Mutating a minibinder against a phage tail assembly chaperone-like protein

The target is the phage tail assembly chaperone-like domain-containing protein from a Rhodobiaceae bacterium.

Target sequence: MSKTIVNLTNPGKDPVDGDEIEERQGSLTINYTYLKSSETEDDKARFWRDMELKNTDPMASIPDWPNRDKYLAYRTKLRDWPSTSDFPDTKPTL

Starting binder sequence: GSVLDLDPLAERQVRAVAAAVLAQVGYTGRFRLEATDDPRRAYVRLDEPSDPEVEILQIGDRDVRITVYFN

The predicted pose of the binder on its target:
Amino acid sequence: MSKTIVNLTNPGKDPVDGDEIEERQGSLTINYTYLKSSETEDDKARFWRDMELKNTDPMASIPDWPNRDKYLAYRTKLRDWPSTSDFPDTKPTL
Amino acid sequence: GSVLDLDPLAERQVRAVAAAVLAQVGYTGRFRLEATDDPRRAYVRLDEPSDPEVEILQIGDRDVRITVYFN
Repeated sequence: MSKTIVNLTNPGKDPVDGDEIEERQGSLTINYTYLKSSETEDDKARFWRDMELKNTDPMASIPDWPNRDKYLAYRTKLRDWPSTSDFPDTKPTL
Repeated sequence: GSVLDLDPLAERQVRAVAAAVLAQVGYTGRFRLEATDDPRRAYVRLDEPSDPEVEILQIGDRDVRITVYFN
């Protein structure tokens, strides 16, 4: 089984917080990201939200994605979350 | 059964990567994948209290995202 690892955000560089690292193992693709250290809950929540929007871009872009409408509604909750009283304590759910 | 919408071998590969990313941030204890009400989302539950939280999201039929939150 072939295994490759690349830094998608900063090609050829050592990973820093927030970088996407892709590992391929045969037909399986696994991306991983370390959320950078944060001094406030607001910053940590905003970074999580930004990553959730990025991670759900395929669901919004592909018309036949299973439960696509559920992901679109989720993305609306994510976009609106920082202006609600739930931010940063209570994360939106799918 | 799988915790994610993946075959057991693929889920085992995901679990192995999760173990490696946890080790990178200093956690070498036991953990389990915990299902959610979304069949494409799981959490990594650590058996010992620890700082990192890990989410697993399936973003394609064979495409998985692992996000590690740490302080």

Every structure and binding effect described here is a computational prediction, and none is a laboratory measurement.

1. We begin with two binder mutations, V to L at position 17 and D to K at position 63. Predicted binding is weaker than for the parent, the best design so far, which here is the starting sequence. In the parent, V17 on the first helix rests against target I30 and Y32, and D63 on the fourth strand touches target T29. The candidate has no reliable modelled placement, so we cannot separate added bulk from reversed charge.

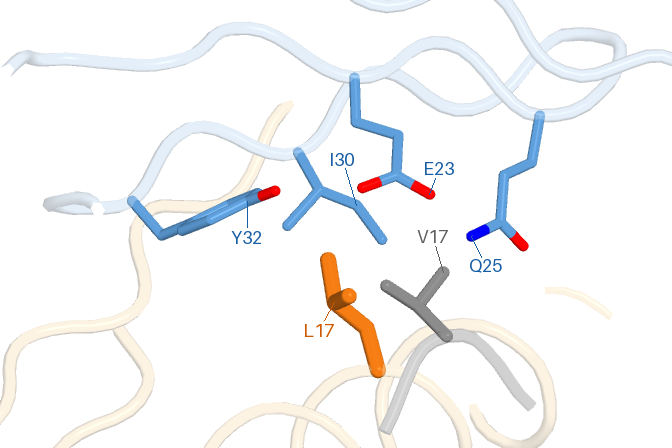
Binder V to L at position 17 near target I30 and Y32, with the old side chain gray, the new one orange and target residues blue. In every panel, a dashed line is a polar contact in that particular model; only those that persist from model to model count as bonds in the text.

2. Next come Q to E at position 13 and V to E at position 64, and computed binding goes down. The parent's helical Q13 hydrogen-bonds to target Q25, while V64 pairs its backbone with target T29 and N31. No dependable complex emerges. Either new negative charge could be costly to bury near the target's hydrophobic L28 and I30.

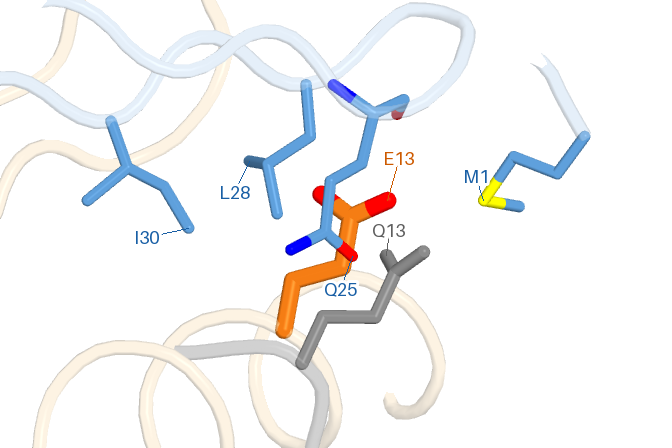
Q to E at position 13, laid onto the parent's pose, with target M1, Q25, L28 and I30.

3. A to S at position 10 is predicted to impair binding. The methyl group of A10, in the first helix, lies against target L28. With serine the binder's placement becomes uncertain, plausibly because a hydroxyl suits that greasy contact poorly and serine is less comfortable in a helix.

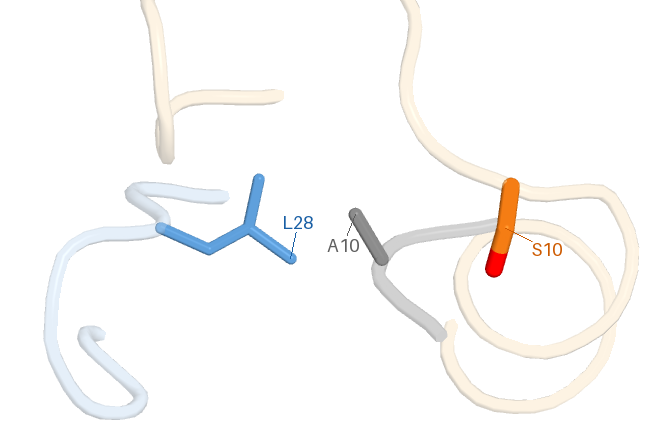
A to S at position 10, laid onto the parent's pose, with target L28.

4. Q to A at position 24 gives a predicted gain. Both residues touch target Y34 from the first helix, and elsewhere binder R65 loses its salt bridge to target E20, so the contacts do not explain the result. Alanine's preference for helices may help. This candidate becomes the parent.

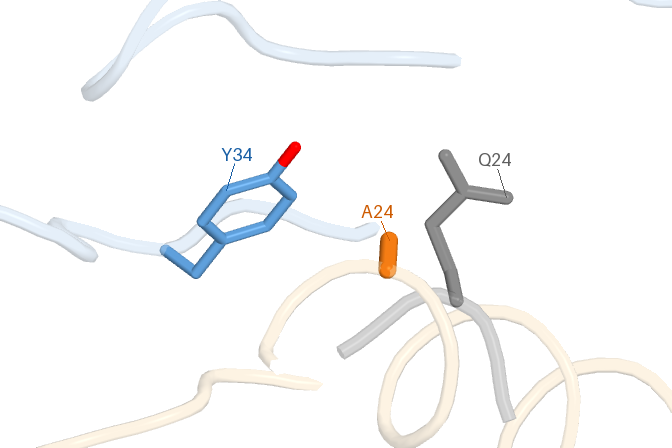
Q to A at position 24, with target Y34.

5. Combining A to L at position 10 with R to M at position 41 is strongly disfavored by the calculation. Leucine may crowd target L28, and methionine cannot keep the salt bridge that R41 makes from the second strand to target E52. With no trustworthy structure, either explanation remains open.

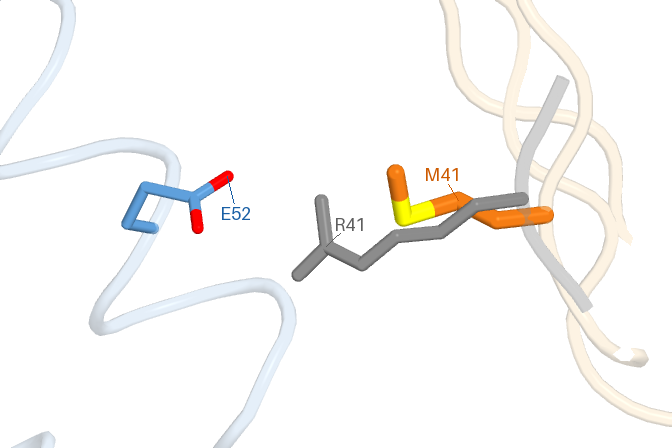
R to M at position 41, laid onto the parent's pose, with target E52.

6. Now we take L to Y at position 57 and F to Y at position 70, and predicted binding is much stronger. On the third strand, L57 touches target N55; Y57 also reaches T56, M59 and E52, and hydrogen-bonds to E52. On the fourth strand, F70 lies against target L35 and K36. Y70 adds contact with Y34, a hydrogen bond to D17, and backbone pairing with L35 and S37. Each tyrosine offers a ring for packing and a hydroxyl for an acidic partner, though we cannot divide the credit. Both are carried forward.

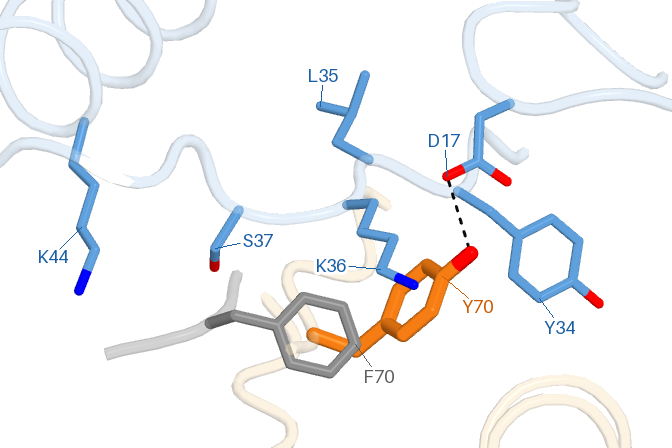
F to Y at position 70, with target D17, Y34, L35, K36, S37 and K44.

7. Reverting Y to L at position 57 brings a large predicted loss. Leucine cannot supply the hydrogen bond to target E52 or the same broad surface against the target's helical residues, and the complex is no longer modelled with confidence. So Y57 matters in this parent, even with binder Y70 in place.

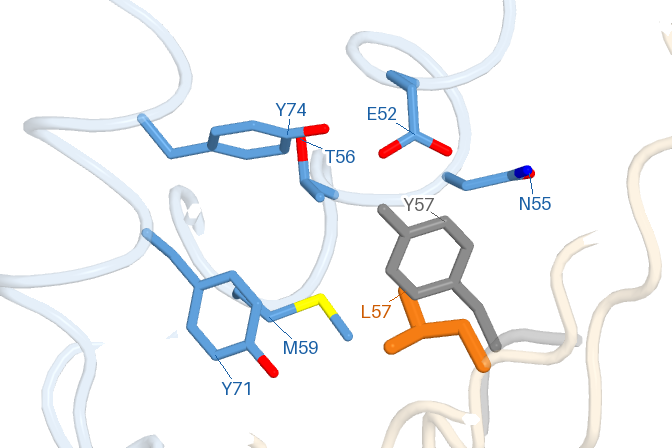
Y to L at position 57, with target E52, N55, T56, M59, Y71 and Y74.

8. With I to T at position 59, computed binding falls sharply. This third-strand residue touches target P58 before and after, but farther away binder V21 and V25 lose target Y34, and binder I66 loses target Y32. The smaller, more polar threonine may let the binder settle differently, loosening its hold on those rings.

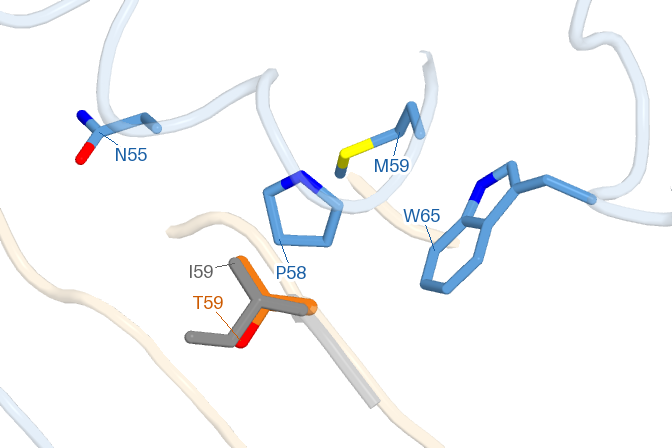
I to T at position 59, with target N55, P58, M59 and W65.

9. This candidate carries A to R at position 24 and G to S at position 60, and its predicted binding is much weaker. In the parent, A24 meets target Y34, while G60 on the third strand only grazes target W65. Arginine adds bulk and serine restricts the backbone, but without a credible pose we cannot assign the loss.

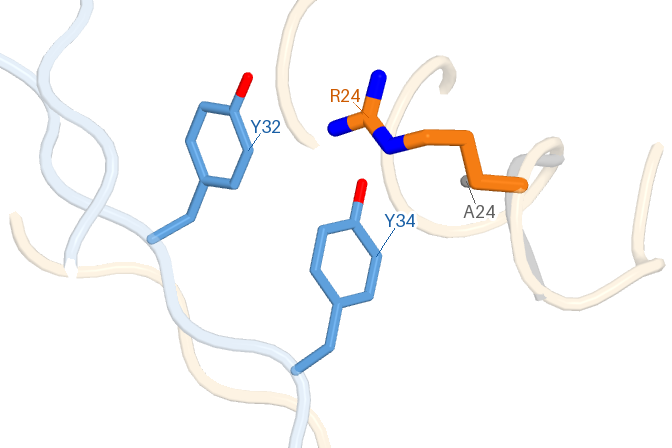
A to R at position 24, laid onto the parent's pose, with target Y32 and Y34.

10. V to P at position 14 is predicted to impair binding severely. V14 sits within the first helix, against target I30. Proline lacks the backbone NH that a helix needs, so distortion is a likely reason that no convincing complex forms in the model.

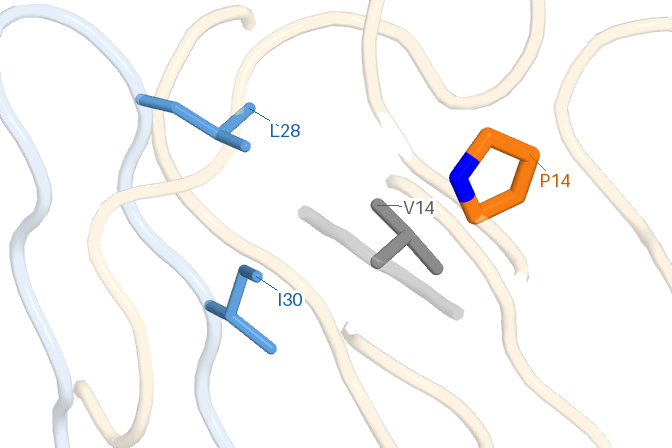
V to P at position 14, laid onto the parent's pose, with target L28 and I30.

11. Pairing R to F at position 40 with I to T at position 59 gives a large predicted loss. In its loop, R40 touches target W65, and F40 extends that contact to P66. T59 still meets target P58, but binder V21, A24 and V25 all lose target Y34. The threonine alone has a similar effect, so this says little about the phenylalanine.

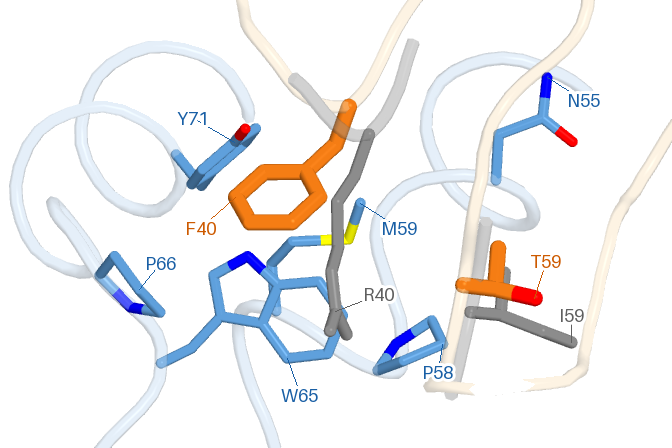
I to T at position 59 and R to F at position 40, with target N55, P58, M59, W65, P66 and Y71.

12. Here R to F at position 40 comes with V to L at position 21, and computed binding goes far down. F40 again covers target W65 and P66. In the first helix, V21 spans target Y32 and Y34, whereas L21 keeps only Y32, and binder A24 and V25 also part from Y34. The longer leucine may hold the helix away, although it is not tested alone.

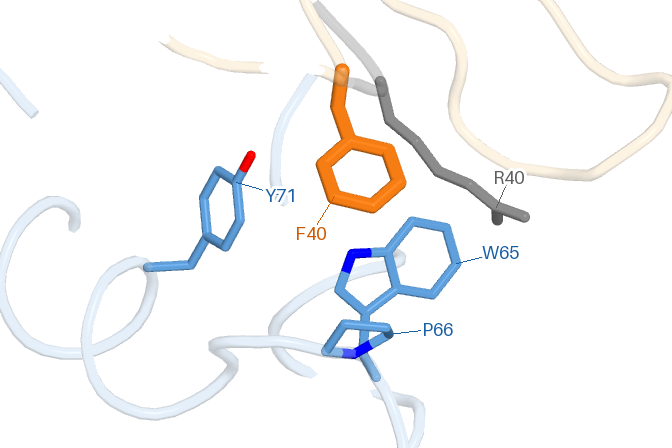
R to F at position 40, with target W65, P66 and Y71.

13. The calculation strongly disfavors A to R at position 24 together with E to L at position 53. R24 gains a hydrogen bond to target Y34 and reaches target S37 and S38. On the third strand, E53 lightly brushes target K91, while L53 brushes target M51 instead. The whole binder shifts, and its V21 and V25 leave target Y34. New contacts at one spot evidently need not compensate for a displaced interface.

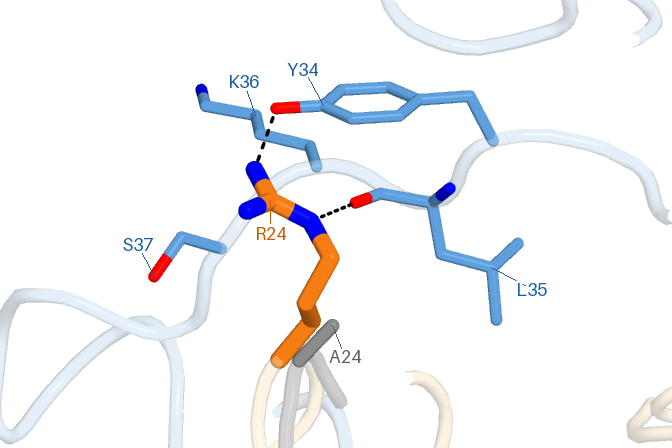
A to R at position 24, with the old binder laid onto the new pose and target Y34, L35, K36 and S37.

14. Now A to R at position 24 joins R to F at position 40, and the pair is predicted to improve binding. R24 keeps the contact with target Y34, and F40 lies against target W65 and P66, a natural setting for an aromatic ring. The salt bridge to target K70 passes from binder D37 to D38, and this time the helix holds on to Y34. Both mutations have appeared in losing candidates, which suggests that their earlier partners were the trouble, or that these two work best together. Both enter the parent.

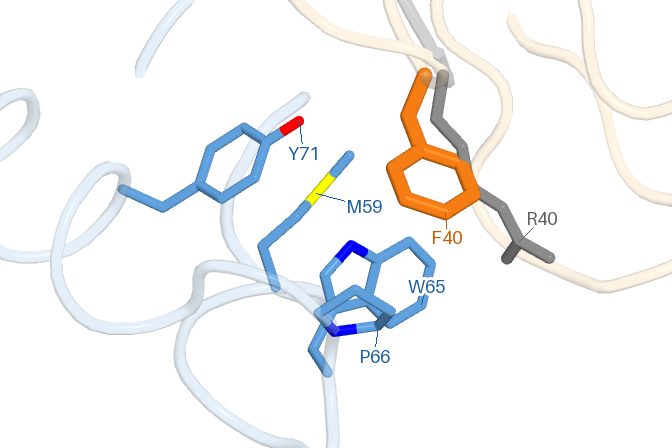
R to F at position 40, with target M59, W65, P66 and Y71.

15. After F to L at position 40, predicted binding is far weaker, and the binder has no well-defined placement. Phenylalanine, like the arginine before it, has a flat group that can lie against target W65. Branched leucine does not, so shape may count here as well as hydrophobicity.

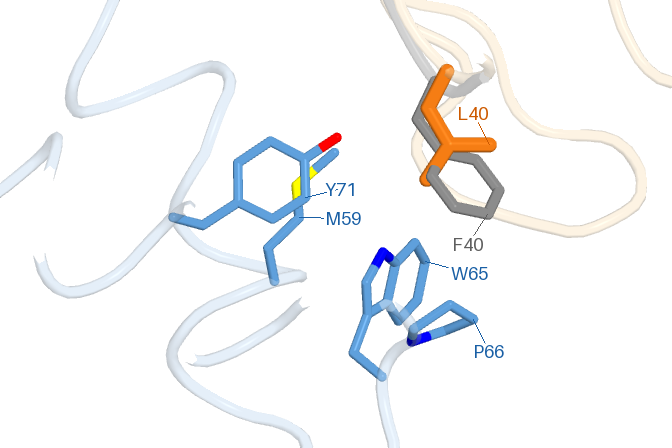
F to L at position 40, with target M59, W65, P66 and Y71.

16. E to D at position 53 plus Q to L at position 58 produces a large predicted loss. Both sit on the third strand, with only glancing contacts in the parent: E53 with target K91, and Q58 with target M59 and W65. Those contacts do not explain the result, and the candidate's structure is too uncertain to help.

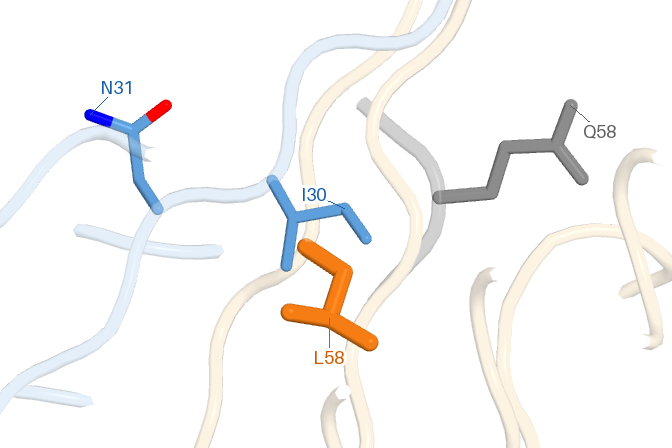
Q to L at position 58, laid onto the parent's pose, with target I30 and N31.

17. With R to Y at position 24 and D to M at position 38, computed binding drops steeply. Y24 still touches target Y34. The loop residue D38 makes a salt bridge to target K70 and a hydrogen bond to target Y71; M38 gives up both while nestling among target T56, Y71, Y74 and L94. Binder F40 also loses target P66. Losing the polar bonds is a plausible cause, though Y24 may contribute.

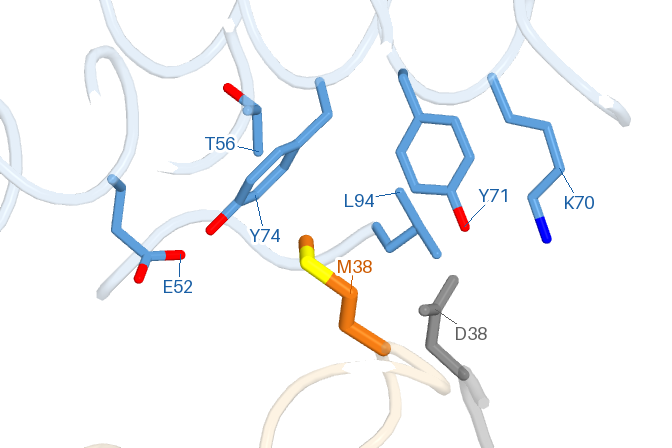
D to M at position 38, with target E52, T56, K70, Y71, Y74 and L94.

18. Y to H at position 70 is strongly disfavored by the calculation. Histidine keeps the hydrogen bond to target D17, the backbone pairing, and the contacts with target Y34, L35 and K36, losing only its packing against D17. That small difference hardly explains the size of the loss, though a smaller, more polar ring may fill the site less well.

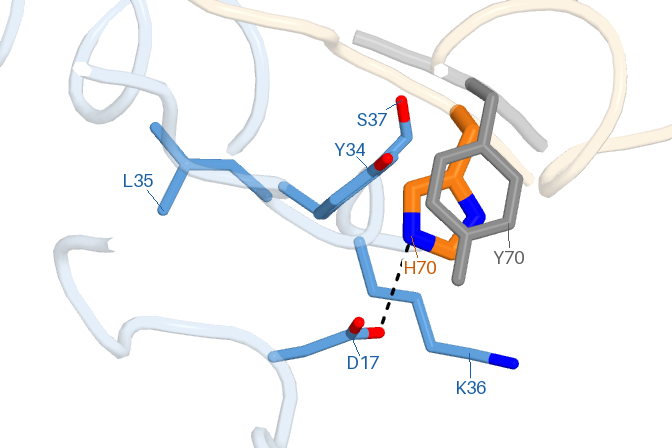
Y to H at position 70, with target D17, Y34, L35, K36 and S37.

19. L to I at position 6 is predicted to impair binding greatly. L6 lies in a loop and just skims target L28, and the isoleucine candidate cannot be placed reliably. So faint a contact offers no explanation; branching closer to the backbone may disturb the binder's own shape.

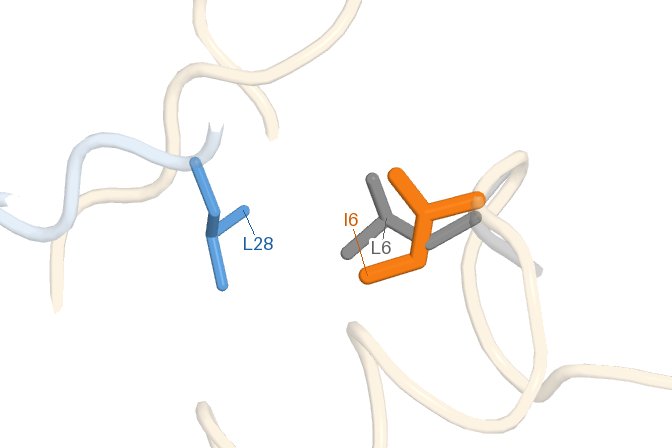
L to I at position 6, with target L28.

The best design overall is candidate 14, with a confidently modelled interface and much stronger predicted binding than the start. Its net mutations are Q to R at position 24, R to F at position 40, L to Y at position 57 and F to Y at position 70.

Final binder sequence: GSVLDLDPLAERQVRAVAAAVLARVGYTGRFRLEATDDPFRAYVRLDEPSDPEVEIYQIGDRDVRITVYYN

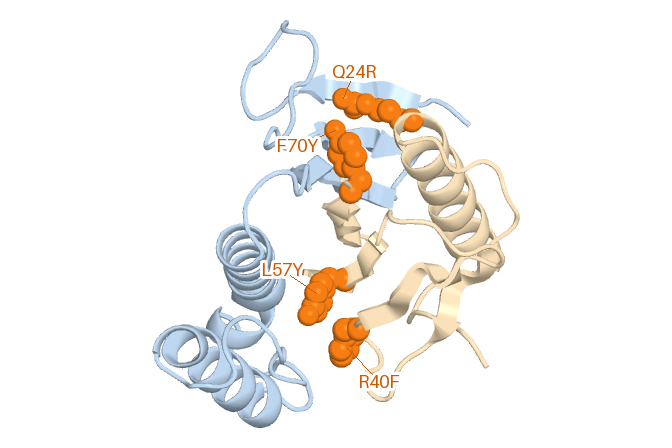
The final complex, with the target pale blue, the binder pale orange and side chains that differ from the start as orange spheres.

So what does this target want? The predictions favor a binder whose fourth strand pairs with the target's backbone from T29 to S37, notably through binder V64, I66, V68 and Y70. Alongside it, compact nonpolar residues at binder positions 10, 14, 17, 21 and 25 cover target L28, I30, Y32 and Y34. Position 24 is more tolerant, accepting alanine or, alongside F40, arginine.

Around that core, the predictions favor tyrosines at binder positions 57 and 70, bonding to target E52 and D17, phenylalanine at 40 against target W65 and P66, and isoleucine at 59 against target P58. The best design also keeps binder D38 and R41 opposite target K70 and E52, although these are only ever mutated in pairs with other positions.

The calculations argue against serine at binder position 10, proline at 14, threonine at 59, and smaller replacements for the aromatic rings at 40, 57 and 70. Be wary, too, of changes that pull the binder's helix off target Y34, and of seemingly mild mutations at the edge of the interface, where even leucine to isoleucine brings a large predicted loss.